Binder variants against a Bacteroidota YceI-like protein

The target was a lipid/polyisoprenoid-binding YceI-like domain-containing protein from Bacteroidota.

Target sequence: MSTIKWIIDPTHSEVSFKVKHLVISTVTGYFKKFEGAAEVSSEDFDGATVGFTADIDSIDTNQSDRDNHLKSADFFDAANHPKLSFEGKIAKNGGDYSLVGNLTMRGTTKEIELDVTFGGVVADPYGQTKAGFEIEGKVNRKDFGLSWSAITEAGSVVVSDQVRLILSVQLVKQA

Starting minibinder sequence: ETLEERLYRLIGEIEPIANKDQRHALMWGRNFVQEAKDPKYREAVAREYLEFFRKLKAELEAAQ

All structures and effects on binding were predicted by computation, and none was measured in an experiment.

1. The first variant modeled was M27Y, and it appeared to impair binding. Binder Met27, in helix 2, had rested against Asp65, Arg66 and His69 on a target helix. With tyrosine there, the binder could not be placed reliably. A rigid ring may have been harder to fit against that helix than flexible methionine.

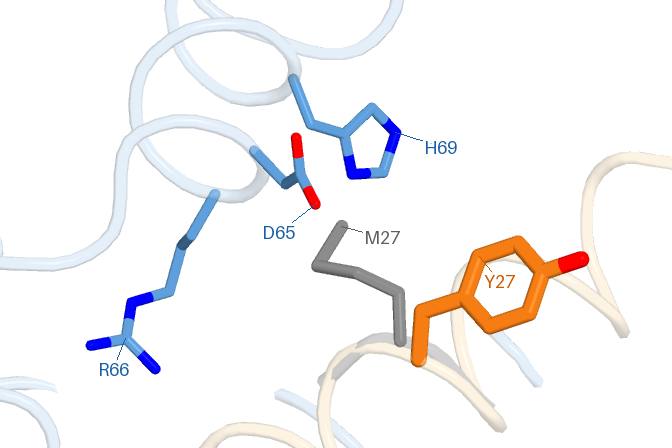
Binder mutation M27Y, with the old side chain in gray, the new one in orange and target Asp65, Arg66 and His69 in blue. These views use one predicted model apiece and draw its polar contacts as dashes; the description keeps to bonds found in a majority of the models.

2. Summary for H24F: a predicted improvement over the starting design. Binder His24, in helix 2, had lain against target His69 and Trp148 and hydrogen-bonded to His69. Phenylalanine kept both aromatic neighbors without the hydrogen bond, which suggested that the bond was dispensable, although the contacts did not explain the gain. H24F was carried forward.

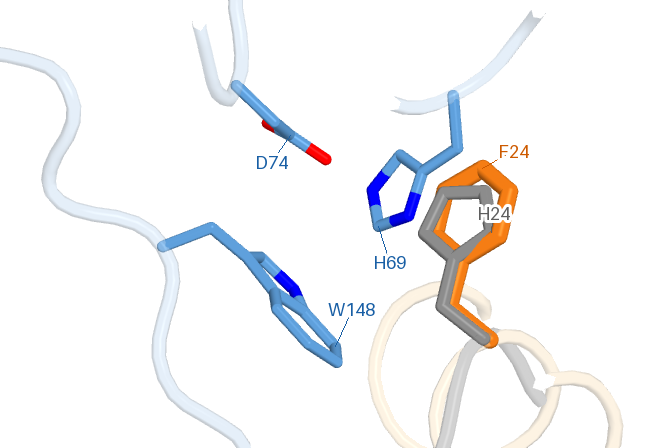
Binder mutation H24F beside target His69, Asp74 and Trp148.

3. Due to K20R and F32A together, the predicted interaction was reinforced. In binder helix 2, Lys20 had made no lasting target contact, whereas Arg20 formed a salt bridge with target Asp74. Binder Phe32 had leaned on target His21 and Val27, while the small Ala32 only grazed His21 and Ser25. Binder Glu48 also gained a hydrogen bond to the backbone of target Ile24. The new charge pair, reduced crowding or both could have helped. Both mutations were kept.

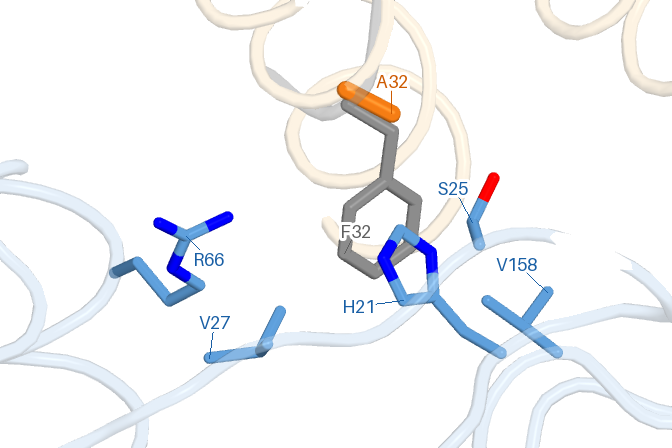
Binder mutation F32A with target His21, Ser25, Val27, Arg66 and Val158.

4. Put simply, E35R was predicted to make the binder stick less tightly. Binder Glu35, in helix 2, had formed a salt bridge with target Arg66. Arginine instead lay against target Asn62 and hydrogen-bonded to its backbone, and binder Asn31 lost its hydrogen bond to target Asp65. Replacing a complementary charge with a like one was the probable cost.

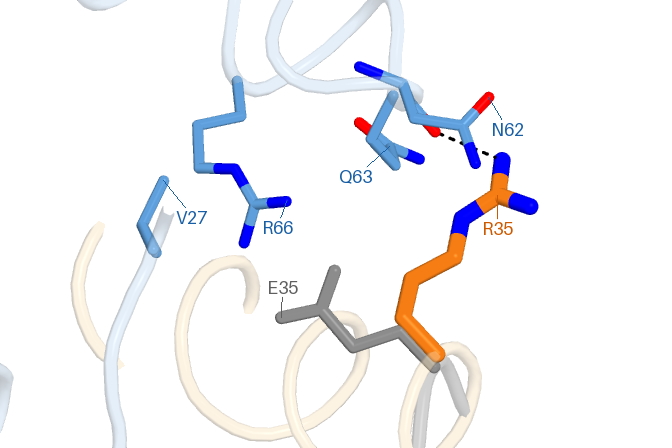
Binder mutation E35R with target Val27, Asn62, Gln63 and Arg66.

5. E35M with F52M was computed against the best design so far, and the outcome was negative for binding. Binder Met35 touched target Asn62 and Gln63 but had no charge to pair with Arg66. In binder helix 3, Met52 retained the phenylalanine's contacts with target Leu22 and Val158 but lost Thr152 and Ser156. Either the missing salt bridge or the reduced packing could have been responsible.

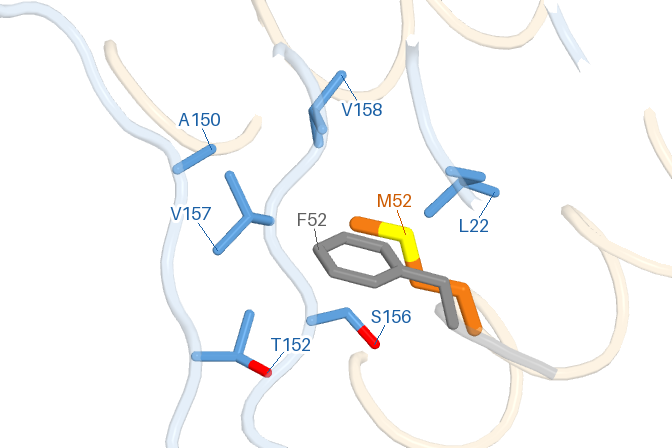
Binder mutation F52M among target Leu22, Thr152, Ser156 and Val158.

6. The mutation modeled in this case was M27I, and it appeared to weaken binding. Where binder Met27 had reached target Asp65, Arg66 and His69, isoleucine touched only Asp65, and neighboring binder Trp28 lost contact with target Val158. Isoleucine branches close to the backbone, and that stiff bulk may have disturbed how the helix sat on the target.

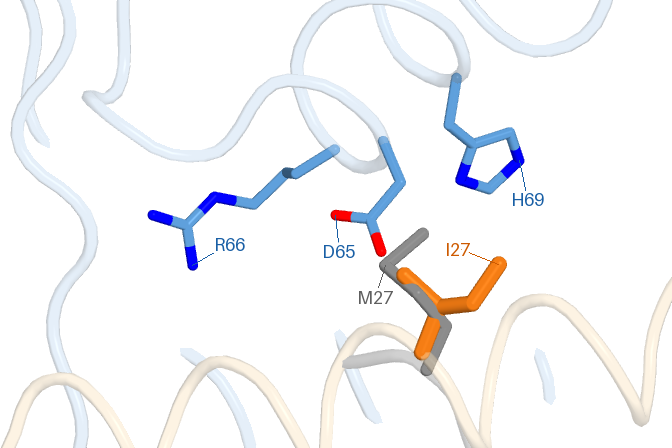
Binder mutation M27I facing target Asp65, Arg66 and His69.

7. Summary for F24N: a neutral change in predicted binding. Like the phenylalanine, binder Asn24 sat against target His69 and Trp148, and its amide added a hydrogen bond to His69. That bond may have made up for the smaller nonpolar surface, so an aromatic ring did not seem essential. The best design so far retained Phe24.

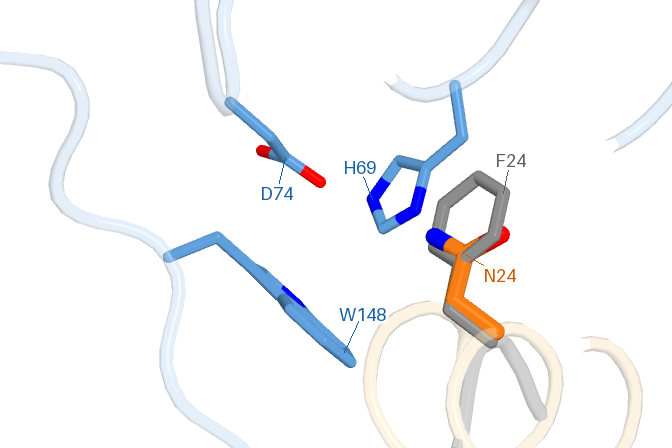
Binder mutation F24N beside target His69, Asp74 and Trp148.

8. Due to M27G, Y41R and Y49E, the modeled interaction was strengthened. Binder Gly27 gave up the methionine's contacts with target Asp65, Arg66 and His69. In binder helix 3, Arg41 touched target Ile24 and hydrogen-bonded to its backbone, as tyrosine had. Binder Glu49 preserved the hydrogen bond to target His21 but no longer reached Leu22 or Val158. Meanwhile, binder Asp21 gained packing against target Trp148, and binder Ala25 against target Val158. Smaller side chains may have let helix 2 settle more favorably, though this variant did not separate the mutations' effects. All three were carried forward.

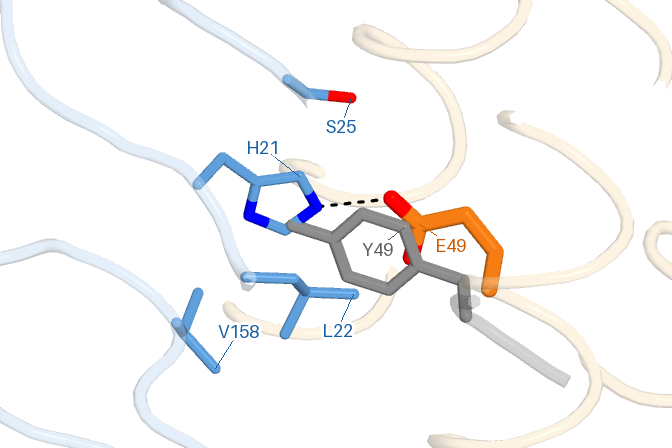
Binder mutation Y49E with target His21, Leu22, Ser25 and Val158.

9. Put simply, F24I was expected to make the binder hold on far less tightly. Binder Ile24 still touched target His69 and Trp148, but one helical turn away, binder Trp28 lost its hydrogen bond to target His69 and its packing against Leu70 and Phe75, picking up target Val19 and His21. The branched side chain seemed to have displaced the tryptophan from its hydrophobic seat.

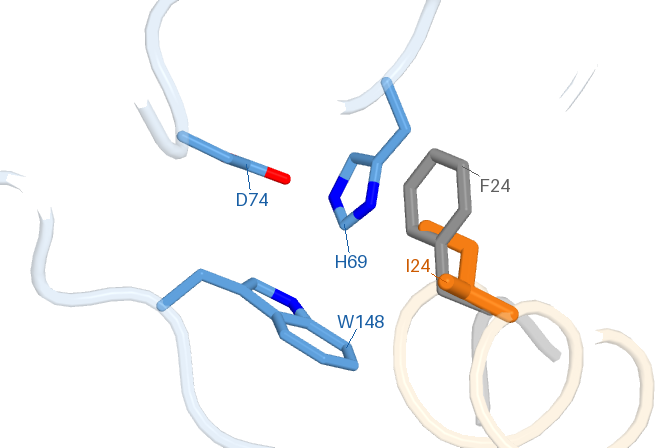
Binder mutation F24I beside target His69, Asp74 and Trp148.

10. D21L, N31K and E35Q were computed together against the best design so far, and the outcome was strongly negative for binding. Binder Asp21 had hydrogen-bonded to target Trp148 and binder Asn31 to target Asp65, while binder Glu35 had paired with target Arg66. No dependable bound arrangement emerged once these polar residues along helix 2 were replaced, so the loss could not be traced to any one mutation.

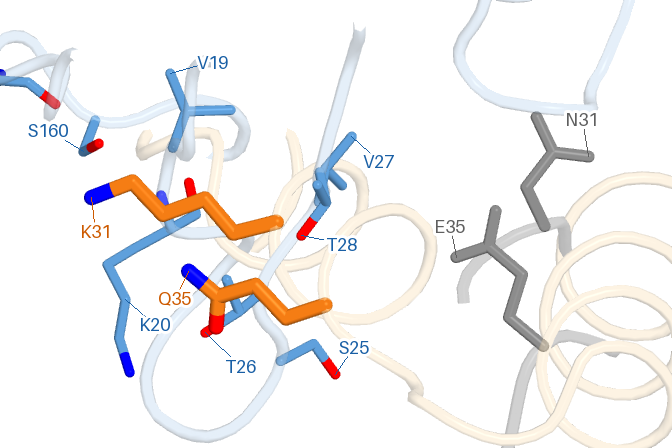
Binder mutations N31K and E35Q, with the variant laid onto the earlier design's pose and target residues including Lys20, Ser25, Thr26 and Val27.

11. Modeled next was E49Y, which appeared to impair binding severely. The restored binder Tyr49 hydrogen-bonded to target His21, as glutamate had, and regained Leu22. However, binder Ala25 lost target Val158, and binder Trp28 came against target His21. This single reversal showed that Glu49 mattered to the prediction in this background, perhaps because it supplied the hydrogen bond without a bulky ring that altered the seating of helix 2.

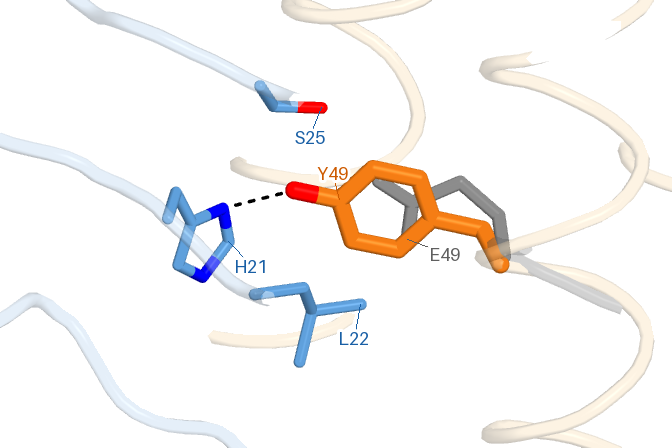
Binder mutation E49Y with target His21, Leu22 and Ser25.

12. Summary for E35L, R41K and E59V: a large predicted setback. Binder Leu35 exchanged the salt bridge to target Arg66 for contact with Asn62 and Gln63. Binder Lys41 did not maintain the arginine's hold on target Ile24. Near the end of helix 3, binder Val59 removed a like-charge pairing with target Glu153, but also the hydrogen bond to its backbone. Each mutation cost a polar interaction, and their shares of the loss were unresolved.

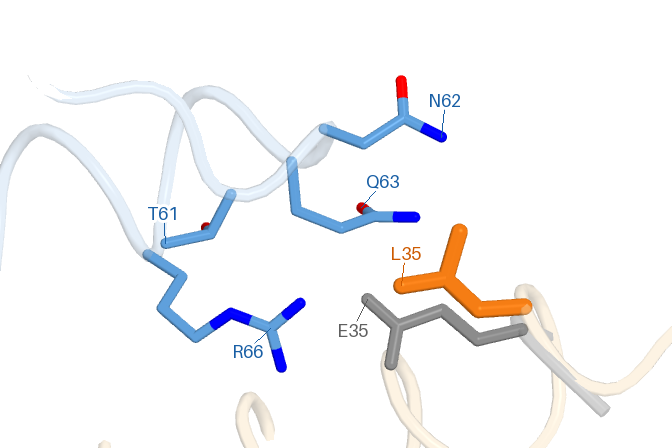
Binder mutation E35L with target Thr61, Asn62, Gln63 and Arg66.

13. Due to D21S and A32L, the predicted interaction was undermined. Binder Ser21 kept the hydrogen bond to target Trp148 but lost the packing against it. Binder Leu32 pressed on target His21, Ser25 and Val27, a surface that alanine had hardly reached, while binder Ala25 and Trp28 both lost target Val158. Filling the space at position 32 may have cost better contacts nearby, although the serine could also have contributed.

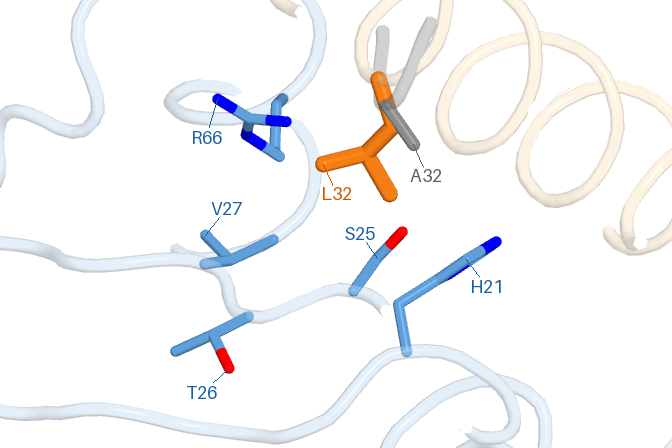
Binder mutation A32L with target His21, Ser25, Thr26, Val27 and Arg66.

14. Put simply, R20K, D21V and F52I gave a binder predicted to stick much less tightly. Binder Arg20 had paired with target Asp74, binder Asp21 had hydrogen-bonded to target Trp148, and binder Phe52 had nestled among target Leu22, Thr152, Ser156 and Val158. The variant's placement was too uncertain to reveal new contacts. Valine could not supply the side-chain hydrogen bond, but any of the mutations might have mattered.

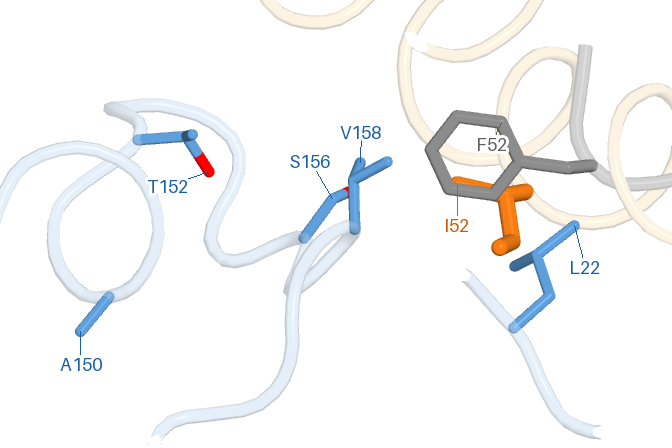
Binder mutation F52I among target Leu22, Ala150, Thr152, Ser156 and Val158.

15. F24N, A32H and E35T were computed against the best design so far, with a sharply negative outcome for binding. The model gave no trustworthy complex. Because F24N alone had been neutral in an earlier background, suspicion fell on the other mutations. Binder His32 added bulk where alanine had skimmed target His21 and Ser25, and binder Thr35 lacked the charge that had matched target Arg66.

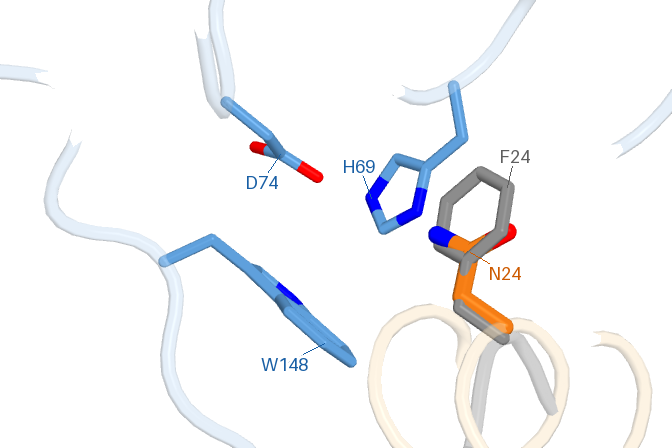
Binder mutation F24N with target His69, Asp74 and Trp148.

16. The combination modeled here was D21N, E35D and E49Y, and it appeared to reduce binding. Binder Asn21 retained the hydrogen bond and packing with target Trp148 and added a bond to the backbone of Ser149. Binder Asp35 kept the salt bridge to target Arg66 and hydrogen-bonded to Gln63. With Tyr49, binder Ala25 again lost target Val158. The decline was milder than for E49Y alone, so the two conservative mutations may have partly offset the tyrosine.

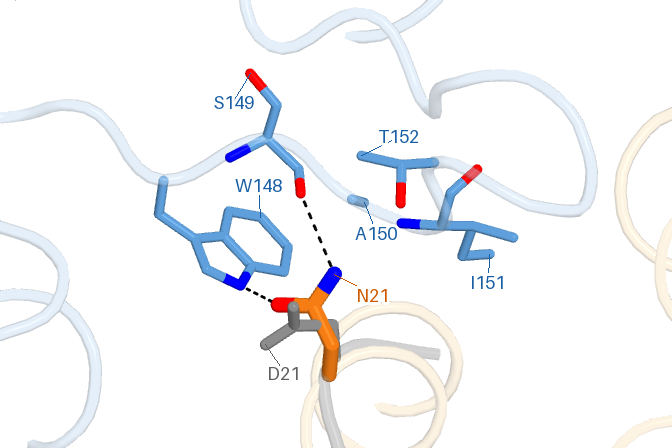
Binder mutation D21N along the target loop from Trp148 to Thr152.

17. Summary for D21I: a major setback in predicted binding. Binder Asp21 had packed against and hydrogen-bonded to target Trp148, despite lying near the like-charged target Asp74. With isoleucine, no reliable binding mode was found. Any relief from charge repulsion was apparently outweighed by the loss of the hydrogen-bonding group, the added branched bulk or both.

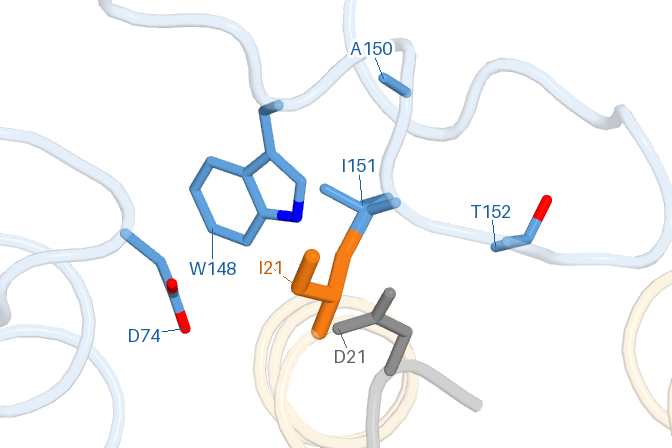
Binder mutation D21I with target Asp74, Trp148, Ala150, Ile151 and Thr152.

18. Due to D21F and F24Q, the computed interaction was greatly weakened. Binder Phe21 lay against target Ile151 and Thr152 instead of Trp148, and binder Gln24 made no lasting contact where phenylalanine had met target His69 and Trp148. The whole binder shifted, separating its Phe52 from target Thr152 and its Glu59 from target Glu153. This suggested that the early part of helix 2 helped position helix 3 on the target as well.

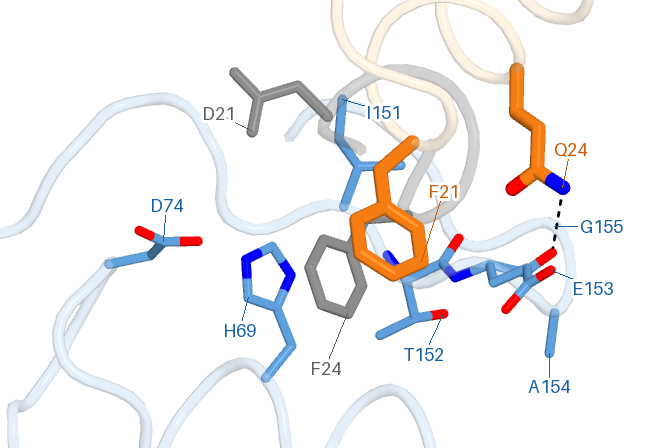
Binder mutations D21F and F24Q with target His69, Asp74 and the stretch from Ile151 to Gly155.

The best design overall was variant 8, which carried K20R, H24F, M27G, F32A, Y41R and Y49E. It ranked far above the starting design in predicted binding, and its interface was modeled with confidence.

Final sequence: ETLEERLYRLIGEIEPIANRDQRFALGWGRNAVQEAKDPKRREAVAREELEFFRKLKAELEAAQ

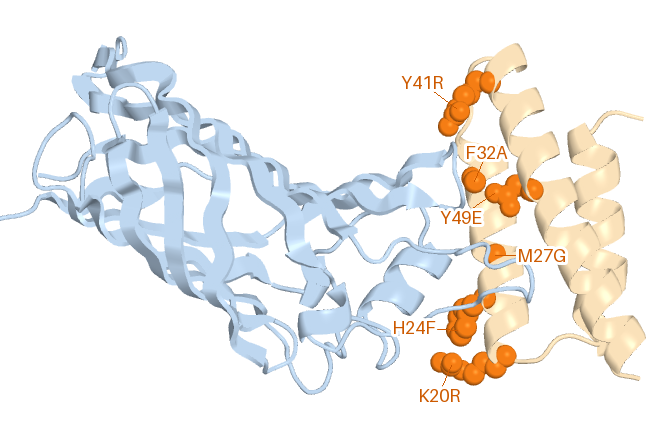
The whole final complex, with the target in pale blue, the binder in pale orange and the side chains that differ from the start as orange spheres.

On binder helix 2, the predictions favored an aromatic center flanked by polar residues. Binder Trp28, which was never varied, sat among target Val27, Arg66, Leu70, Phe75, Val158 and Val159 and hydrogen-bonded to His69. Binder position 24 suited phenylalanine against target His69 and Trp148, with asparagine comparable when tried alone. The favored flanking residues were binder Arg20 for target Asp74, binder Asp21 for target Trp148, binder Asn31 for target Asp65, and an acid at binder position 35 for target Arg66. Small residues at binder positions 27 and 32 belonged to the best design, though each arrived alongside other mutations.

On binder helix 3, the predictions clearly preferred Glu49 to tyrosine opposite target His21. The best design also used its Arg41 and Glu48 to hydrogen-bond to the target backbone around Val23 and Ile24, its Phe52 to pack between the target loops bearing Leu22 and Val158, and its Glu59 to reach the backbone of target Glu153. None of those four positions was tested alone.

The predictions argued against isoleucine at binder positions 21, 24 and 27, tyrosine at 27 and 49, and arginine at 35. Every variant that made position 21 hydrophobic, removed the acid at 35 or enlarged Ala32 also fared worse, although most carried additional mutations. Overall, they favored keeping the polar partners matched and leaving room around binder Trp28 over adding bulk to the interface.